The target is the bacterial plasmid stabilization protein ParE: MAHIKLTRRANLDLVAIYDYSTEQWGEHVADEYINGLQNVLLLLQDNPKLLTYNPTISSRFQCFRHQKHWLICETIGDVIIVLTVLHTSMNLLENLKKYEPSLEQEAETLYKRLKN

The starting nanobody, numbered sequentially along its chain, was: QVQLVESGGGLVQPGGSLRLSCAASGFFLFSYRASWVRQAPGEGFEWVSSIDSWGDTYDGDSAKGRFTTSRDDAKNTLYLQMSNLQPEDTGVYYCATTYDFDDDNTPDSWGQGTQVTVSS

Structure prediction before any mutation:
């Protein structure tokens, strides 16, 4: 069993996804989509092996796809850190290489603030 | 829309119990700590208790031995179990959430409150 923690960036990504979905399809659809993402996080918490490397997405970070979004993660010890949540239409390889230094720093900062 | 909605308040006799809930929507409680705060009529805000993102609780003087804070991240909900309620516990109870992994202690979200009234 692992522990799920989100960076502030990942939390802001989820708020943006909710806001966009609400604007496009209404609150009911947005609620259903966000609940689906929460269930994926719970699934990953119980089944961390579902996170895998996909070189077409990133050679550095673990990934998991839920519908139109990729969860981009890094596991440190027994903690799964959700670094960002990106739409499948983005050029993920290029964007993740660009963001890699800041994502690594954000993960390390969060890890240093964990209890233990 | 990011929201916290408190519920479970009501009228109760002295010595009674209530369980308050705080449902979060538009964001996930993972990585957040939460606090319960109350305001009696004509008074300022009083911190009641807090729970961090790991489930560890921290109680104010008024809560020790009587109130238990808990969280259910799967239901995206926070709870305050209150027992042995007394008239001085009367007030509006609010929940507030703060991201647990930075230096900013300012709550990200604050609910609308739920009324608790303890009287004979």

All structures and outcomes here come from computational prediction, with nothing measured in an assay.

Round 1 made the CDR1 replacements F30G and Y32D, and the variant was predicted to bind more weakly than the starting design, the first baseline. F30 had packed against target I4, L6, L41 and L42, whereas glycine only grazed target K5. D32 retained little of the tyrosine's contact with target N11. Losing either ring could have been costly.

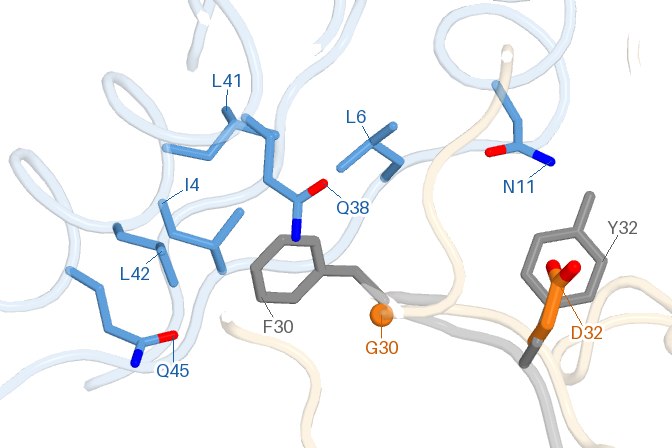
F30G and Y32D near target I4, L6, N11, L41 and L42, with old side chains in gray, new ones in orange and target residues in blue. Only one of the repeated predictions is pictured each time, with dashes for its possible hydrogen bonds; only those that persist from model to model count as bonds in the text.

In round 2, D102H and D103S in CDR3 were predicted to destabilize the complex greatly. The aspartates had formed salt bridges with target R8 and R113, respectively. The variant could not be placed reliably, so its contacts were unknown, but removing negative charge beside these arginines was a plausible cause.

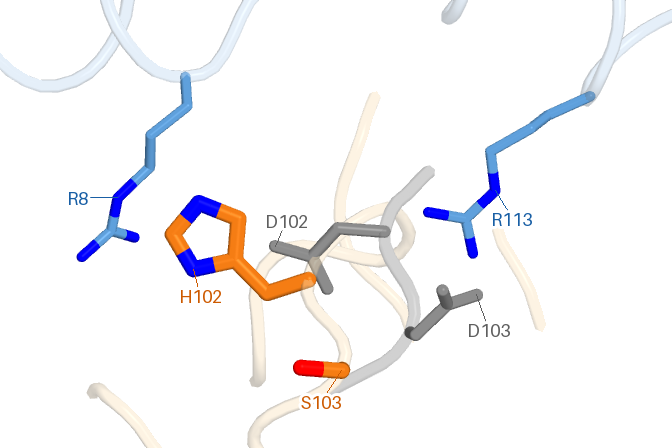
D102H and D103S with target R8 and R113.

Round 3 paired F28M in CDR1 with S53T in CDR2, leaving predicted binding about the same. Methionine covered the same target residues as phenylalanine: L14, I34, L37, Q38 and L41. This suggested that the patch did not require a ring. T53 kept the backbone hydrogen bond to target K5 and added packing and hydrogen bonding there, without a net benefit. The baseline stood.

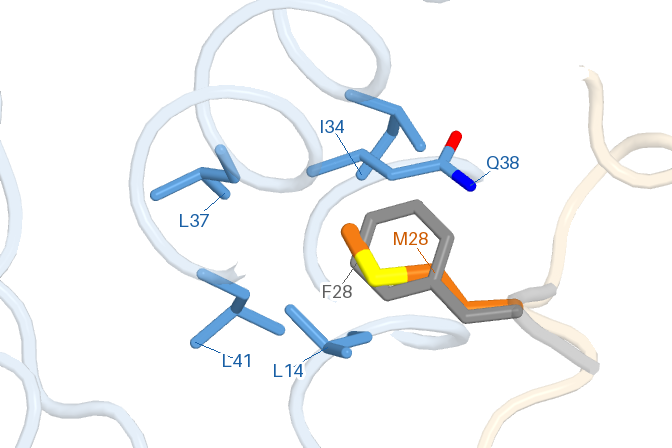
F28M among target L14, I34, L37, Q38 and L41.

With S31F in CDR1 and Y99T in CDR3, the round 4 design was expected to be a much weaker binder. S31 had hydrogen-bonded to the backbone of target L6, while Y99 had bonded to the backbone of target L6 and R8 and rested against T7 and R8. No dependable binding arrangement emerged. Phenylalanine lacks serine's hydroxyl, and threonine lacks tyrosine's reach, so either might have disrupted this network.

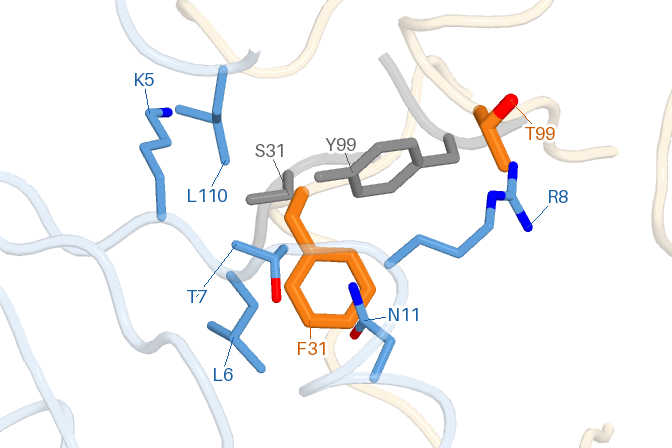
S31F and Y99T, overlaid on the baseline's pose, near target L6, T7 and R8.

Round 5 introduced F30K and W54E, which were predicted to destabilize the complex. F30 had occupied its hydrophobic patch, and W54 in CDR2 had lain against target H3, K5, L114 and K115. The new contacts were too uncertain to read, though exchanging broad rings for charged side chains probably sacrificed packing.

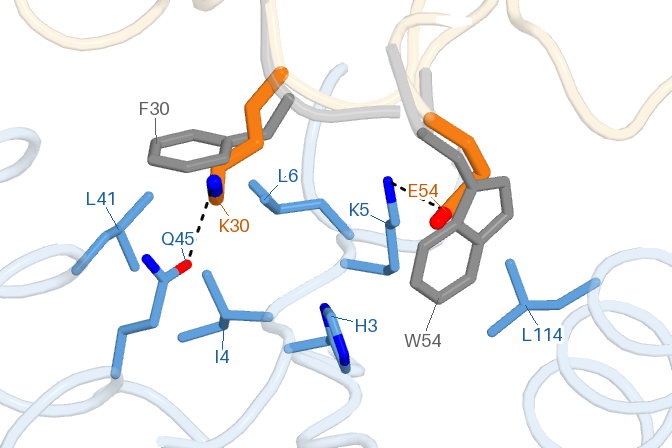
F30K and W54E near target H3, I4, K5, L6, L41 and L114.

The round 6 variant, carrying F30T and S53D, was predicted to bind more weakly. T30 still touched target I4 and L6 but no longer reached L41 or L42. D53 traded a backbone hydrogen bond with target K5 for packing and a salt bridge to that lysine. The added charge pair apparently did not make up for what was lost.

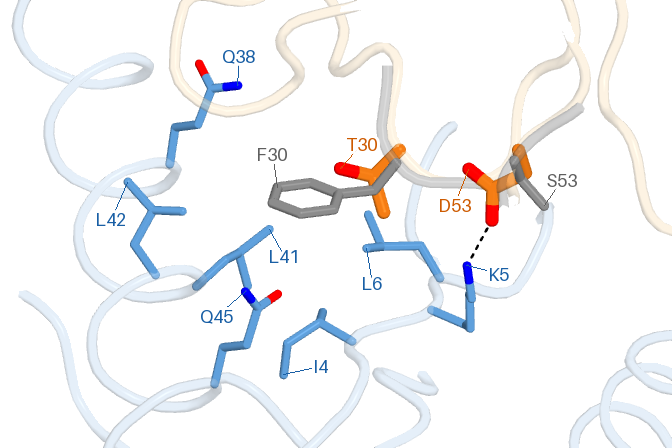
F30T and S53D with target I4, K5, L6, L41 and L42.

Round 7 combined S53R with Y99L, giving a design expected to be a far weaker binder. Its position on the target was unresolved. Leucine could not reproduce the tyrosine hydroxyl's hydrogen bonding near target L6 and R8, and arginine put positive charge where S53 had met target K5. Either could have contributed.

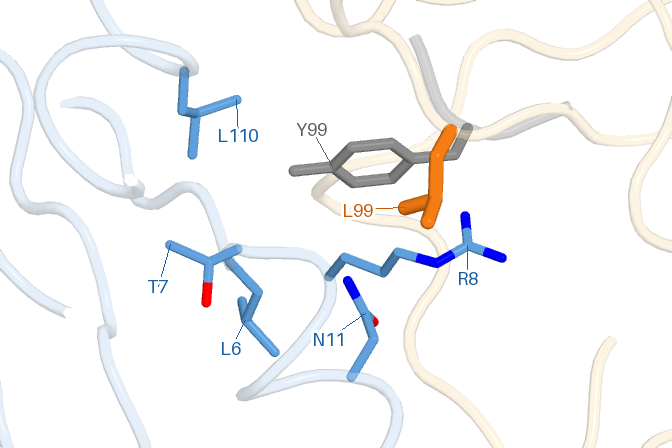
Y99L beside target L6, T7 and R8.

D102N and D108E, both in CDR3, were predicted to destabilize the complex in round 8. N102 lost the salt bridge to target R8 and made a backbone hydrogen bond with target R113. E108 preserved its own bridge to R8, and binder S53 gained a hydrogen bond to target K5. The missing charge at 102 seemed the likelier cause, although it was not tested alone.

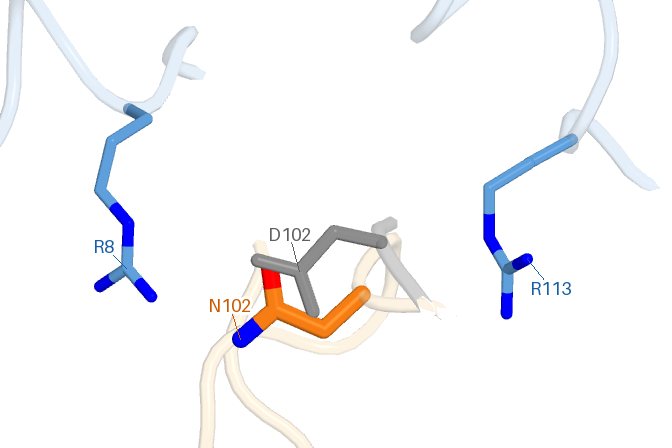
D102N with target R8 and R113.

Round 9 made the replacements F28L and D108N, and the variant was predicted to bind more tightly. L28 packed against target L14, I34 and Q38, giving up L37 and L41. N108 lost the salt bridge to target R8 and had no persistent contact, but binder D104 now paired with that arginine, and binder S31 gained packing against target L6. This rearrangement may have helped, since the contacts at the replaced positions did not explain the gain. Both replacements entered the baseline.

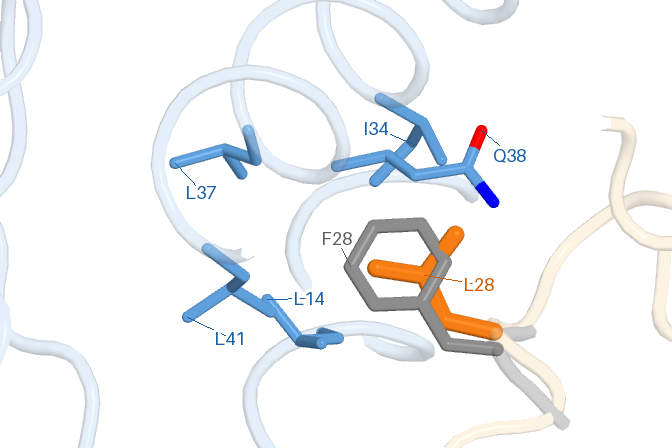
F28L among target L14, I34, L37, Q38 and L41.

In round 10, L28I and F30W were predicted to stabilize the complex. I28 kept the leucine's contacts and also reached target L6 and L37. W30 met target I4, L6, L41 and L42, as phenylalanine had, and binder framework residue N76 gained a hydrogen bond to target Q38. A branched side chain beside a larger ring may have filled this hydrophobic surface more fully. The pair was carried forward as the new baseline.

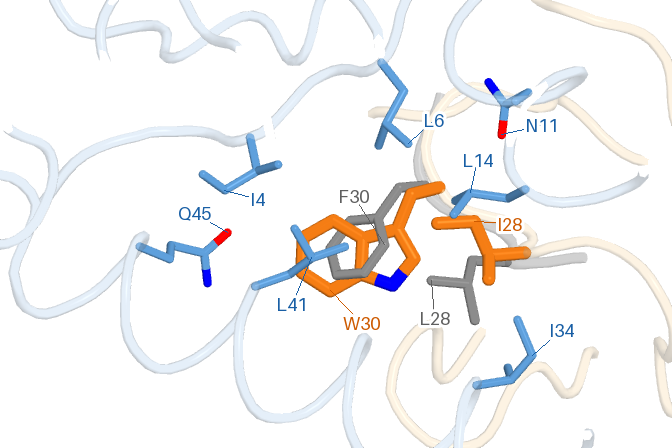
L28I and F30W near target I4, L6, L14, I34 and L41.

Round 11 brought G26R in CDR1 together with W54D, and the result was expected to be a weaker binder. Where glycine had only brushed target V15 and Y18, R26 packed against Y18 and formed a salt bridge with target E27. D54 paired with target K5 but gave up the tryptophan's packing against H3, K5 and L114. Binder I28 also lost target L37, and binder S53 lost its backbone bond to target K5. The lost contacts seemed to outweigh the new charge pairs.

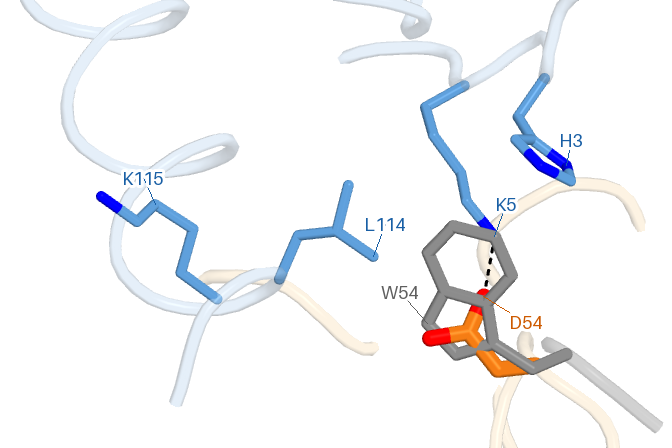
W54D near target H3, K5, L114 and K115.

The round 12 replacements, F27K in CDR1 and W54Y, were predicted to destabilize the complex severely, and no trustworthy placement was found. F27 had made only marginal contact with target V15, while W54 had covered target H3, K5 and L114. Those contacts did not readily explain so large an effect. The smaller ring at 54 or a change in CDR1 shape might have been involved.

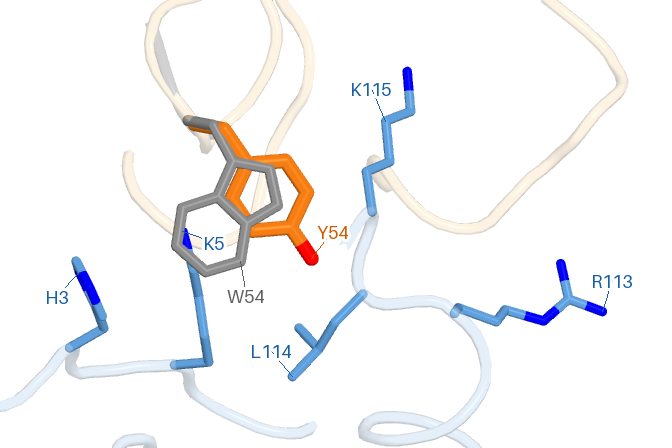
W54Y, overlaid on the baseline's pose, near target H3, K5 and L114.

Round 13 joined D52Y in CDR2 with Y99K, and the design was predicted to bind far more weakly. D52 had no lasting target contact in this baseline, whereas Y99 packed along target L6, T7 and R8 and hydrogen-bonded to the backbone there. The variant's arrangement was uncertain. Lysine removed the ring and brought positive charge near target R8, but the added bulk at 52 could also have mattered.

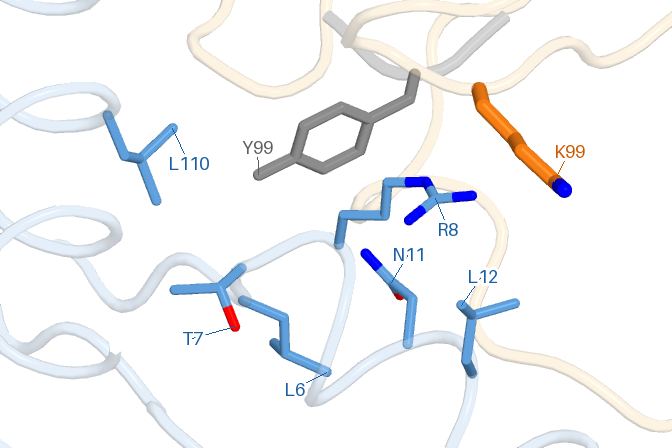
Y99K beside target L6, T7 and R8.

In round 14, D52Y with D102G was expected to give a much weaker binder. D102 had supplied a salt bridge to target R8 and a backbone hydrogen bond to target R113. Glycine removed the charge and may have loosened CDR3, though no reliable geometry was available to check. Because D52Y appeared in both this round and the previous one, it remained a possible cause in each.

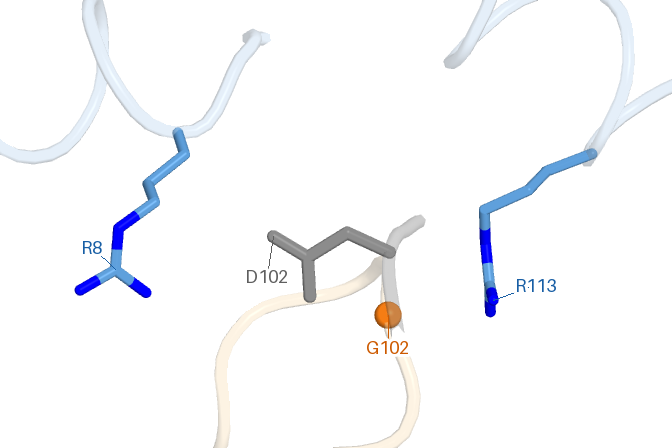
D102G with target R8 and R113.

Round 15 made W30L and W54F, a pair predicted to destabilize the complex. L30 retained only target I4, losing L6, L41 and L42, while F54 kept target K5 and L114 but lost H3. Other contacts shifted: binder I28 exchanged target L6 for L41, binder A74 and F101 gained backbone hydrogen bonds, and binder Q1 and N76 lost their hydrogen bonds. Both new side chains were hydrophobic, which suggested that size also mattered at one or both sites.

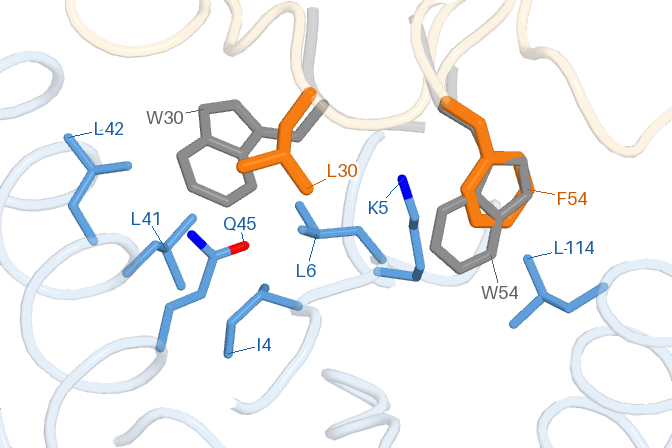
W30L and W54F with target I4, K5, L6, L41, L42 and L114.

With S31A and the CDR3 replacement F101Y, the round 16 variant was predicted to bind much more weakly. S31 had packed against target L6 and hydrogen-bonded to its backbone, and F101 had nestled among target K5, L110, R113 and L114. The new interface could not be modelled with confidence. Removing a bonding hydroxyl at 31, or adding one to a closely packed ring at 101, might have been responsible.

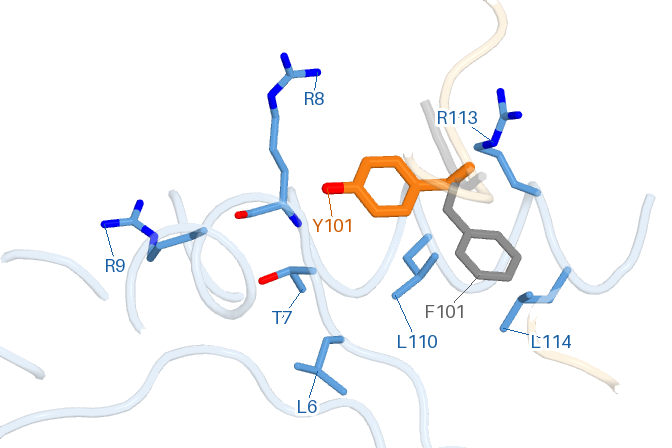
F101Y near target L110, R113 and L114.

The best design overall came from round 10 and differed from the start by F28I, F30W and D108N. It had a confidently modelled interface and was expected to be a much stronger binder than the starting nanobody.

Its sequence was: QVQLVESGGGLVQPGGSLRLSCAASGFILWSYRASWVRQAPGEGFEWVSSIDSWGDTYDGDSAKGRFTTSRDDAKNTLYLQMSNLQPEDTGVYYCATTYDFDDDNTPNSWGQGTQVTVSS

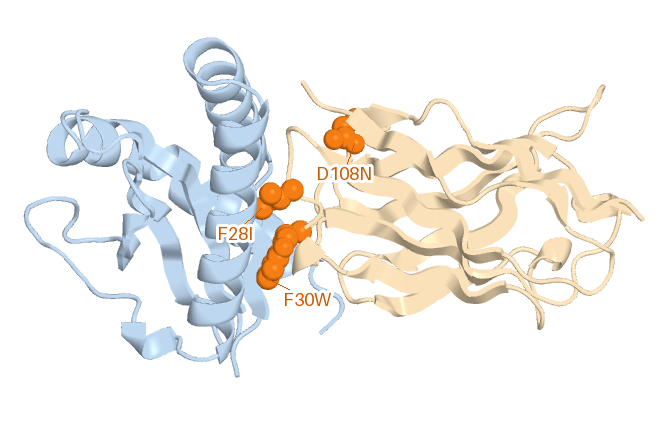
The whole final complex, with the target in pale blue, the binder in pale orange and side chains that differ from the start as orange spheres.

Since every round changed a pair of residues, preferences at single positions remained inferences. The predictions favored hydrophobic CDR1 side chains against target I4, L6, L14, I34, L37, L41 and L42: a branched aliphatic residue at binder position 28 and a large aromatic at 30, with isoleucine and tryptophan the best pair tried. They also favored keeping binder S31 and Y99 for hydrogen bonds to the target backbone around L6 and R8, a small polar residue at 53 beside target K5, and binder W54 and F101 for packing around target K5 and L114. Acidic binder residues at 102, 103 and 104 suited target R8 and R113, while the charge at 108 was dispensable.

The changes to avoid, by these predictions, were shrinking or charging the rings at binder positions 30, 54 and 99, removing the hydroxyl at 31, neutralizing D102, and possibly adding bulk at 52. No variant that gained a salt bridge while giving up aromatic packing was predicted to bind more tightly.